The target is a LysR family transcriptional regulator from Roseobacteraceae, possibly just one domain of it.

Target sequence: MDITLIKTFIEVANTGSFVAARDRLFVTQSAISLRIQRLEGSLGHQLFTRSKAGAVLTAEGQQFEPYALSLLKVWEEARQKIQFLMAMSVRLASAHNIRSGRVWGFAGSMPYRSRCRN

Starting minibinder: HEEEEEEEAELQDLMEDFLENLFDILFEGKENGDSIDEVFAKMYTSAPKFAKENNFTREQAEIAKDFAVSFFENPGAPLYEKLLQ

In silico complex, binder last:
């Protein structure tokens, strides 16, 4: 189960329509249906039924929705931290030649007493 | 700047893989009859293992750890309790 399934669930729940979710997510309707089926398979419950009004949450879907929203919040916070660290790491490496596993610096030319490799 | 976007995208993909691992721990825990404390312990210890396997920096490893803890607190633990019903 990945975050794409969760985002798709939230969009279908918010719009009440697989068609509207398709248009908002810029994918095919069959892709939306497949994502919802994968999510339902992982949980062992159906989350939507089709009705005259479109896609309607089941009881299990209504119980799952707050969990999906919480997961998305936690995920987005982690993404923002990653983006912040990537921006800071590049600036620090450029300004200071700071040693890292991904950035080569002047480790051999650094004052020995200030840093050891570890 | 294109190299920075590619590295960020790769880290994003790795964090998505880590999320899948956290869900696997949750659902396998249900199948195995794990207690909620055992589920937490597996999620918590999975973060440093994942970070080591993917050569995360110290700061990236901290993000992975914080994400695993946050995931477990909500929605992981409440969801696990529902799955046991």
């Amino acid at each position: 189960m990945d975050i794409t399934l969760i985002k798709t669930f939230i969009e279908v729940a918010n719009t009440g329509s697989f068609v509207a979710a398709r248009d908002r997510l810029f994918v095919t309707q069959s892709a939306i249906s497949l994502r919802i089926q994968r999510l339902e398979g992982s949980l062992g419950h159906q989350l939507f039924t089709r009705s005259k009004a479109g896609a309607v949450l089941t009881a299990e879907g209504q119980q799952f929705e707050p969990y999906a929203l919480s997961l998305l919040k936690v995920w987005e916070e982690a993404r923002q931290k990653i983006q912040f660290l990537m921006a800071m790491s590049v600036r620090l490496a450029s300004a200071h030649n700071i040693r890292s596993g991904r950035v080569w610096g002047f480790a051999g030319s650094m004052p020995y007493r200030s840093r050891c490799r570890n | 700047h294109e190299e920075e976007e590619e590295e960020e995208a790769e880290l994003q993909d790795l964090m998505e893989d880590f999320l899948e691992n956290l869900f696997d721990i949750l659902f396998e825990g249900k199948e195995n009859g794990d207690s909620i404390d055992e589920v937490f312990a597996k999620m918590y210890t999975s973060a440093p293992k994942f970070a080591k396997e993917n050569n995360f920096t110290r700061e990236q490893a901290e993000i992975a750890k914080d994400f695993a803890v946050s995931f477990f607190e909500n929605p992981g633990a409440p969801l696990y309790e529902k799955l046991l019903q």

All structures and outcomes here are computed, not measured, so each verdict on binding reflects how a predicted interface is rated.

## Step 1

Would Glu7→Tyr + Glu20→Pro + Phe27→Tyr + Lys82→Glu compromise the binder's hold? In helix 1, Glu7 touches target Met86, Glu20 lies near the like-charged target Asp2, and Phe27 meets target Met1, Ser42 and Leu43. Lys82, in helix 4, rests on target Tyr67.

Prediction: Yes, severely. No reliable binding arrangement emerges. Proline may disrupt helix 1, but no substitution is tested alone. The starting design remains the parent, the best so far on which each step builds.

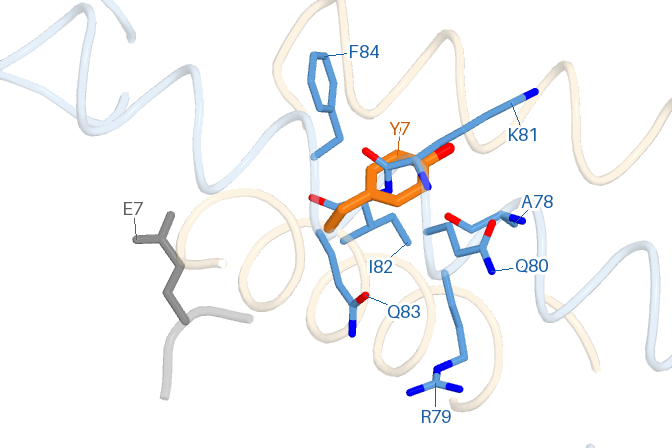
Glu7→Tyr laid onto the parent's pose near target Ile82 and Gln83, with the old side chain gray, the new one orange and target residues blue. In every panel, a dashed line is a polar contact in that particular model; a bond that most other predictions lack is treated as absent in the text.

## Step 2

Does Pro78→Glu undermine what the parent does well? Pro78, in helix 4, lies against target Tyr67.

Prediction: No, it keeps pace. The binder adopts a different pose, in which Glu78 has no lasting target contact. The contacts do not explain the tie, and the parent stays.

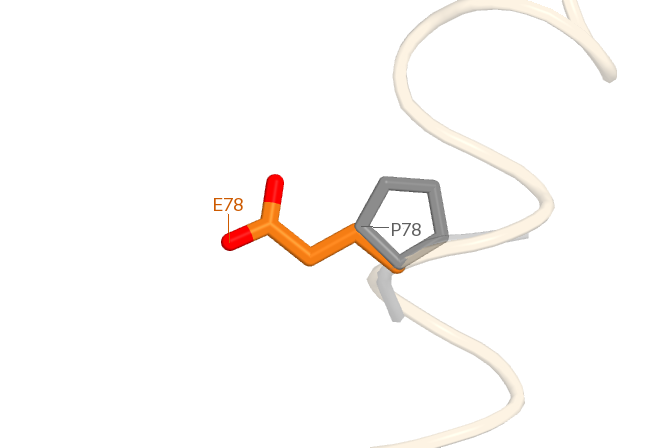
Pro78→Glu, with the old binder laid onto the new pose and no target residue close enough to draw.

## Step 3

Does Phe67→Met make a better or a worse binder? Phe67, in helix 3, sits against target Val74, Trp75 and Ala78.

Prediction: A far better binder. Met67 keeps only Trp75 of these. Binder Gln12 gains target Ile82, and binder Leu83 meets target His45 and forms a backbone hydrogen bond to it, while the binder's Glu7 and Ile63 lose target Met86 and Leu85, respectively. A flexible hydrophobic chain may let the helices settle better than a rigid ring does. This becomes the parent.

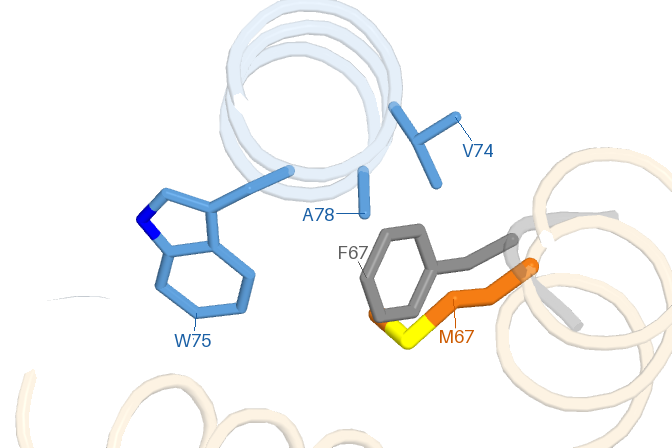
Phe67→Met beside target Val74, Trp75 and Ala78.

## Step 4

Would Glu7→Gln + Glu8→Leu + Phe71→Leu + Leu84→Glu loosen the hold? In helix 1, Glu7 now touches target Arg117, and Glu8 meets target Gln83 and Met86. Phe71, in helix 3, contacts target Leu71, and the loop residue Leu84 contacts target Leu43.

Prediction: Yes, greatly, so the parent stays. The pose shifts, Glu84 finds no steady partner, and binder Leu83 leaves target His45. Placing a charge beside the hydrophobic target Leu43 is one plausible cause among several.

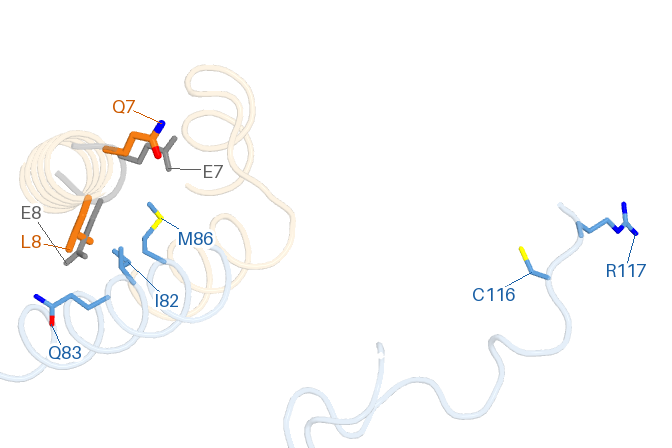
Glu8→Leu and Glu7→Gln near target Gln83, Met86 and Arg117.

## Step 5

Does Leu79→Arg erode the parent's strengths? Leu79, in helix 4, nestles against target Phe64 and Tyr67.

Prediction: Yes, badly, and it is dropped. The model cannot place the binder with confidence. This aromatic patch probably cannot compensate for burying a charged group.

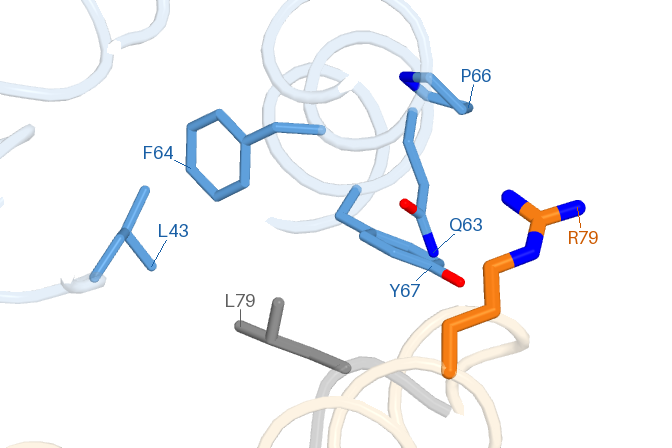
Leu79→Arg laid onto the parent's pose near target Phe64 and Tyr67.

## Step 6

Is the binder better or worse with Phe23→Ile? Phe23, in helix 1, contacts target Met1 and Leu71.

Prediction: Far worse, so Phe23 stays. Ile23 keeps both partners, yet binder Leu83 loses target His45 and Phe64. The smaller, branched side chain may seat the binder differently, with effects reaching helix 4.

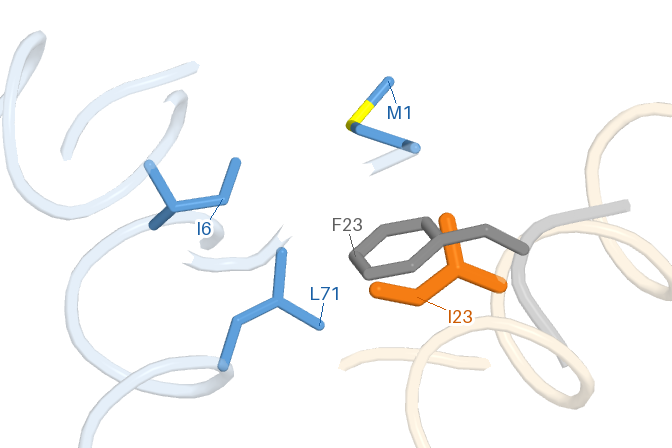
Phe23→Ile among target Met1, Ile6 and Leu71.

## Step 7

Would Lys30→Arg + Ser70→Asp + Pro75→Asp + Leu83→Val weaken the grip? Lys30, in helix 1, grazes target Leu43, and Ser70, in helix 3, touches target Val74. In helix 4, Pro75 covers target Tyr67, Ser70 and Leu71, while Leu83 meets target His45, Glu60 and Phe64.

Prediction: Yes, sharply, and the set is discarded. In a shifted pose, Asp75 scarcely reaches the target and Val83 moves to target Gln63 and Tyr67. Two new acids facing a largely hydrophobic surface may contribute.

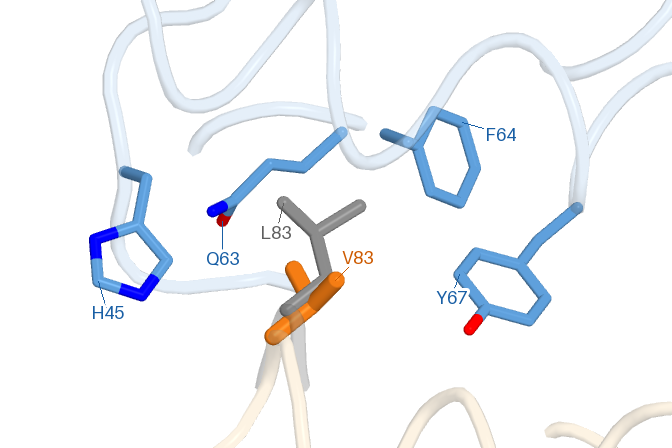
Leu83→Val near target His45, Gln63, Phe64 and Tyr67, with the old binder laid onto the new pose.

## Step 8

Does Leu84→Gln undercut the parent? Leu84, in the loop after helix 4, leans on target Leu43.

Prediction: Yes, plainly, so Leu84 stays. Gln84 makes no steady contact, and neighbouring Leu83 loses target His45 and Phe64. Glutamate also failed to engage here in step 4, suggesting that a hydrophobic side chain pins down this end of the binder.

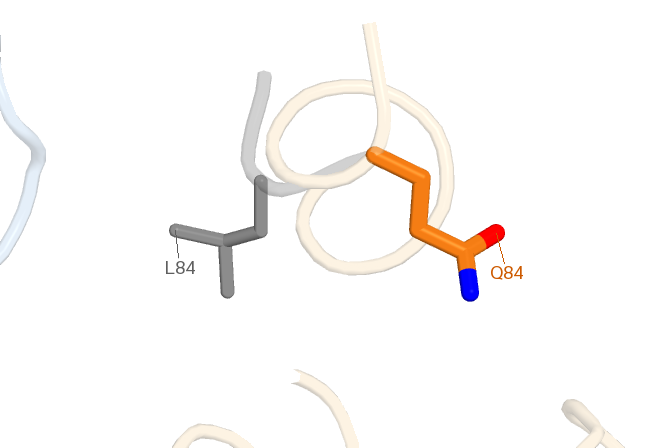
Leu84→Gln, with the old binder laid onto the new pose and no target residue within drawing range.

## Step 9

Does Glu7→Tyr + Glu8→Phe + Leu19→Met + Leu83→Asn yield a better or a worse binder? Glu7 touches target Arg117, Glu8 meets target Gln83 and Met86, and Leu19, also in helix 1, contacts target Ile3 and Trp75. Leu83 holds target His45, Glu60 and Phe64.

Prediction: A much worse binder, leaving the parent in place. Phe8 adds target Ile82 and Met19 adds target Leu71, but the pose shifts and Asn83 disengages. Losing the hydrophobic anchor at 83 may outweigh those additions.

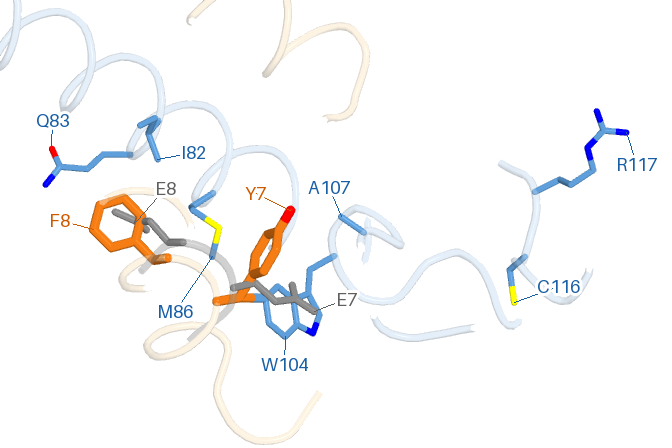
Glu8→Phe and Glu7→Tyr near target Ile82, Gln83, Met86 and Arg117.

## Step 10

Would Glu4→Met + Ile63→Trp + Ser70→Gln + Pro78→Trp compromise the hold? Glu4, in helix 1, touches target Val90. Ile63, in helix 3, meets target Lys81 and Ile82, Ser70 contacts target Val74, and Pro78 contacts target Tyr67.

Prediction: Yes, drastically, and none is kept. No dependable pose is found. Two bulky tryptophans could crowd the interface, though neither is tested alone.

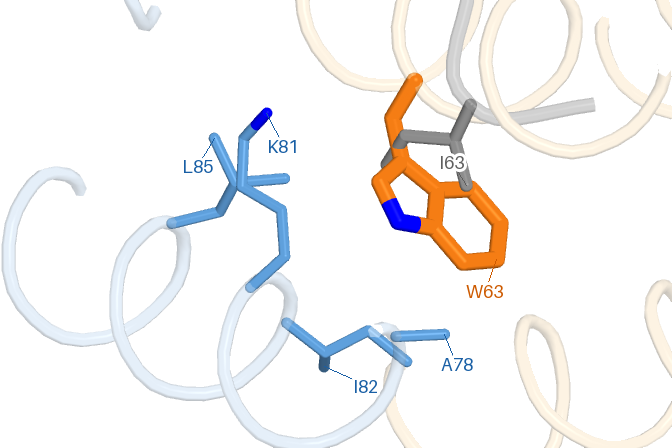
Ile63→Trp beside target Ala78, Lys81, Ile82 and Leu85.

## Step 11

Does Glu4→Asn + Leu11→Thr + Met15→Ala + Glu20→His undermine the parent? Along helix 1, Glu4 touches target Val90, Leu11 meets target Ile82, Met15 spans target Trp75 and Ile82, and Glu20 sits near target Asp2.

Prediction: Yes, heavily, so the parent stands. The pose shifts, and His20 hydrogen-bonds to target Asp2 and the backbone of target Ile3. However, Asn4 and Thr11 lose contact, and Ala15 no longer reaches Trp75. The new polar bonds probably cannot replace the lost hydrophobic packing.

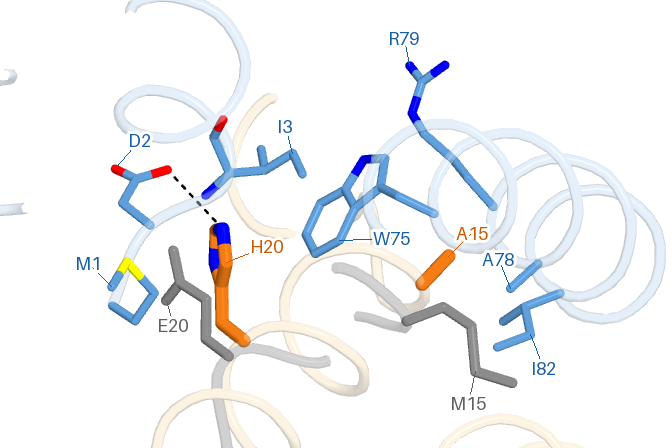
Glu20→His and Met15→Ala near target Asp2, Ile3, Trp75 and Ile82, with the old binder laid onto the new pose.

## Step 12

Is Leu79→Met a change for better or worse? Leu79 rests on target Phe64 and Tyr67.

Prediction: Clearly for the better. Met79 keeps both partners, and binder Leu83 also reaches target Tyr67. Methionine is flexible, like the arginine of step 5, but uncharged, so it can probably mould to the rings without the cost of a buried charge. This becomes the parent.

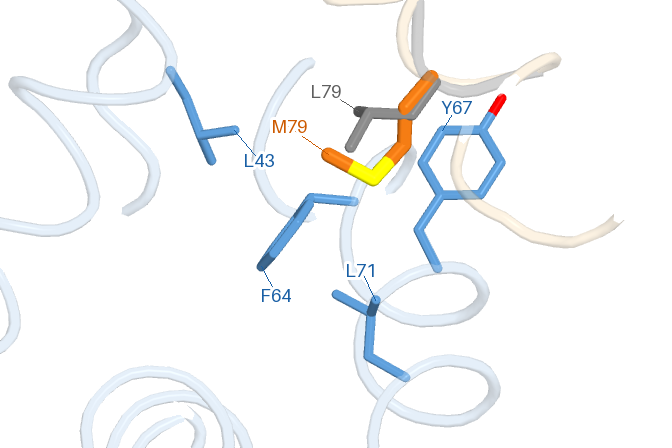
Leu79→Met among target Leu43, Phe64, Tyr67 and Leu71.

## Step 13

Would Gln12→Ile + Glu31→Lys + Ile36→Pro + Pro78→Glu loosen the hold? Gln12, in helix 1, touches target Ile82, and Pro78 touches target Tyr67. Glu31, in helix 1, and Ile36, in helix 2, have no steady target partners.

Prediction: Unlikely; the hold is expected to tighten appreciably. Ile12 spans target Trp75, Arg79 and Ile82, Glu78 hydrogen-bonds to target Tyr67, and binder Ile63 and Met67 both gain target Ala78. Lys31 and Pro36 stay off the interface. Broader hydrophobic packing may help, but credit cannot be assigned, and Pro78→Glu alone only tied in step 2. All four carry forward into the new parent.

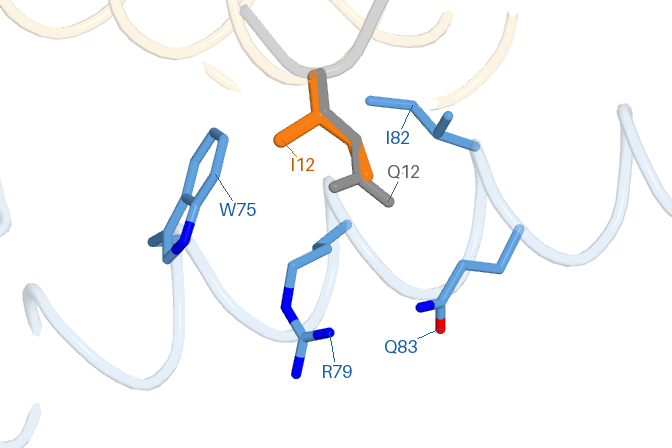
Gln12→Ile beside target Trp75, Arg79 and Ile82.

## Step 14

Does Leu83→Ile erode what the parent does well? Leu83 now contacts target His45, Gln63, Phe64 and Tyr67, with a backbone hydrogen bond to His45.

Prediction: No, it keeps pace. Ile83 retains that bond and the other three partners, while binder Met79 trades target Phe64 for Leu71. A hydrophobic side chain of equal size apparently serves about as well. The parent keeps Leu83.

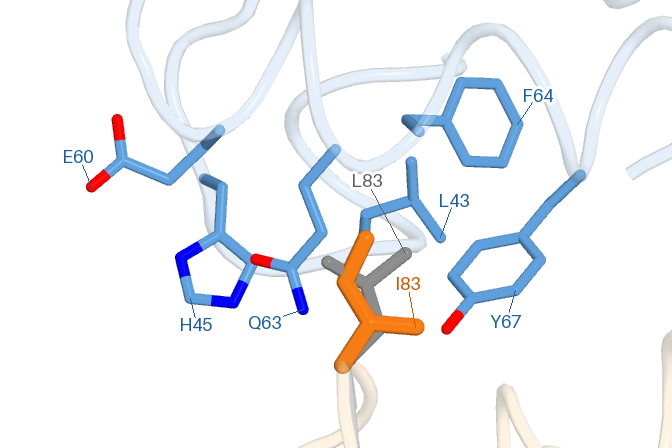
Leu83→Ile near target His45, Gln63, Phe64 and Tyr67.

## Step 15

Does Glu59→Trp + Asp66→Gln + Phe71→Trp + Gln85→Met make a better or a worse binder? In helix 3, Glu59 touches target Leu85, Asp66 forms a salt bridge with target Lys81, and Phe71 meets target Leu71. The terminal Gln85 brushes target Leu43 and His45.

Prediction: A far worse binder, which is set aside. The model gives no trustworthy placement. Added bulk on helix 3 is a possible cause, but these substitutions cannot be separated.

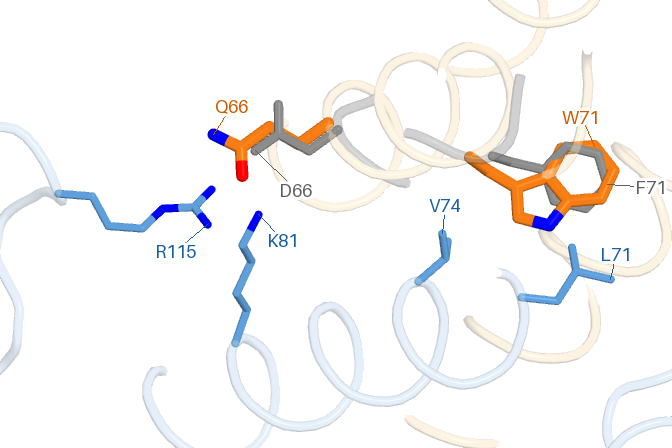
Phe71→Trp and Asp66→Gln laid onto the parent's pose near target Leu71, Val74 and Lys81.

## Step 16

Would Asp66→Ser weaken the grip? Asp66 pairs with the opposite charge of target Lys81.

Prediction: Unlikely; the grip probably stays about the same. Ser66 hydrogen-bonds to the same lysine, suggesting that a neutral polar partner suffices. The parent keeps Asp66.

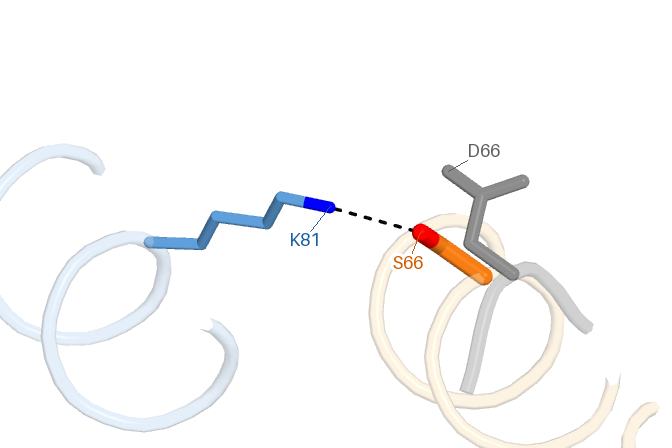
Asp66→Ser beside target Lys81.

## Step 17

Does Glu4→Pro + Leu19→Ile + Glu20→Val + Glu78→Gln undercut the parent? Glu4 touches target Val90, Leu19 meets target Ile3 and Trp75, Glu20 lies against target Asp2, and Glu78 hydrogen-bonds to target Tyr67.

Prediction: No, it holds level, and the parent stays. Pro4 keeps Val90, and Val20 touches Asp2 without the charge repulsion. Ile19 loses Ile3, and Gln78 stays on Tyr67 without the hydrogen bond. Gains and losses may cancel, or each may matter little.

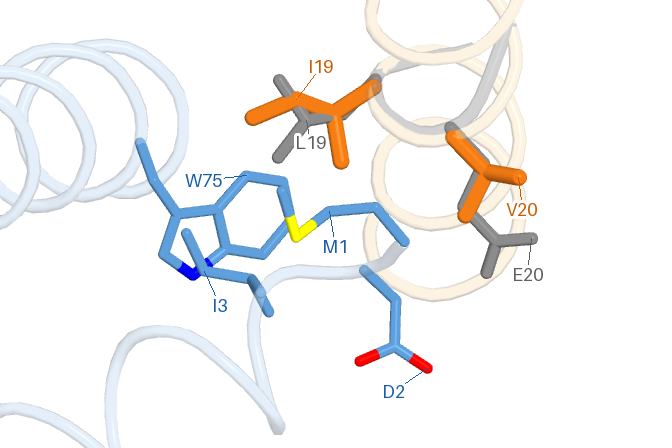
Glu20→Val and Leu19→Ile near target Asp2, Ile3 and Trp75.

## Step 18

Is the binder better or worse with Phe23→Trp? Phe23 now contacts target Met1, Asp2 and Leu71.

Prediction: Plainly worse, so Phe23 stays. Trp23 gains target Leu43, Phe64 and a hydrogen bond to target Ser42, but binder Leu84 loses target Leu43 and binder Glu8 loses target Gln83. The larger ring may displace other useful contacts. Since isoleucine also fared worse, the site seems suited to phenylalanine's size and shape.

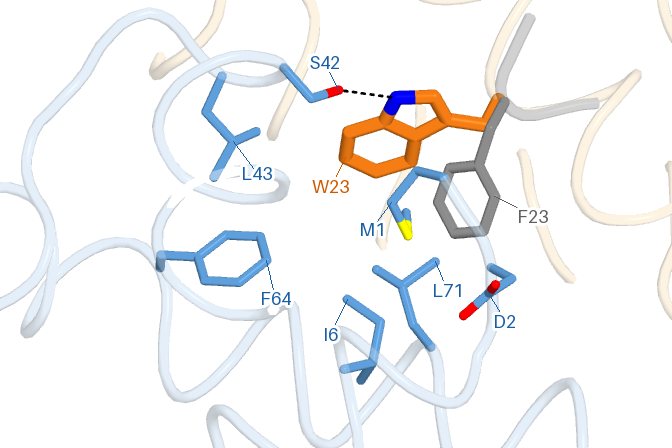
Phe23→Trp among target Met1, Ser42, Leu43, Phe64 and Leu71.

## What this target wants

The best design is the parent from step 13, carrying Gln12→Ile + Glu31→Lys + Ile36→Pro + Phe67→Met + Pro78→Glu + Leu79→Met. It is predicted to bind far better than the start, with a confidently modelled interface.

Final sequence: HEEEEEEEAELIDLMEDFLENLFDILFEGKKNGDSPDEVFAKMYTSAPKFAKENNFTREQAEIAKDMAVSFFENPGAEMYEKLLQ

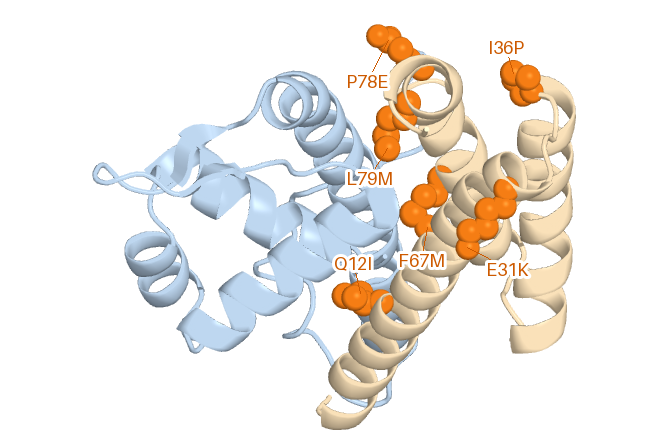
The whole final complex, with the target pale blue, the binder pale orange and side chains that differ from the start as orange spheres.

The predictions favor well-fitted hydrophobic side chains along three binder helices. In helix 1, Leu11, Ile12, Met15 and Leu19 cover target Trp75 and Ile82, while Phe23 and Phe27 meet the patch around target Met1. In helix 3, Ile63, Met67 and Phe71 follow the target from Ile82 to Leu71. In helix 4 and its tail, Met79, Leu83 and Leu84 engage target Phe64, Tyr67, His45 and Leu43.

Single substitutions give the firmest guidance, favoring methionine at binder positions 67 and 79, phenylalanine at 23, leucine or isoleucine at 83, and leucine at 84. Position 66 accepts aspartate or serine opposite target Lys81.

The predictions disfavor arginine at binder position 79, polar residues at 84, and either isoleucine or tryptophan at 23. Combined substitutions also caution, less firmly, against tryptophans in helix 3, acids at 70 and 75, and trimming the hydrophobic face of helix 1. Extra contacts at one position are no sure gain if the binder lets go elsewhere.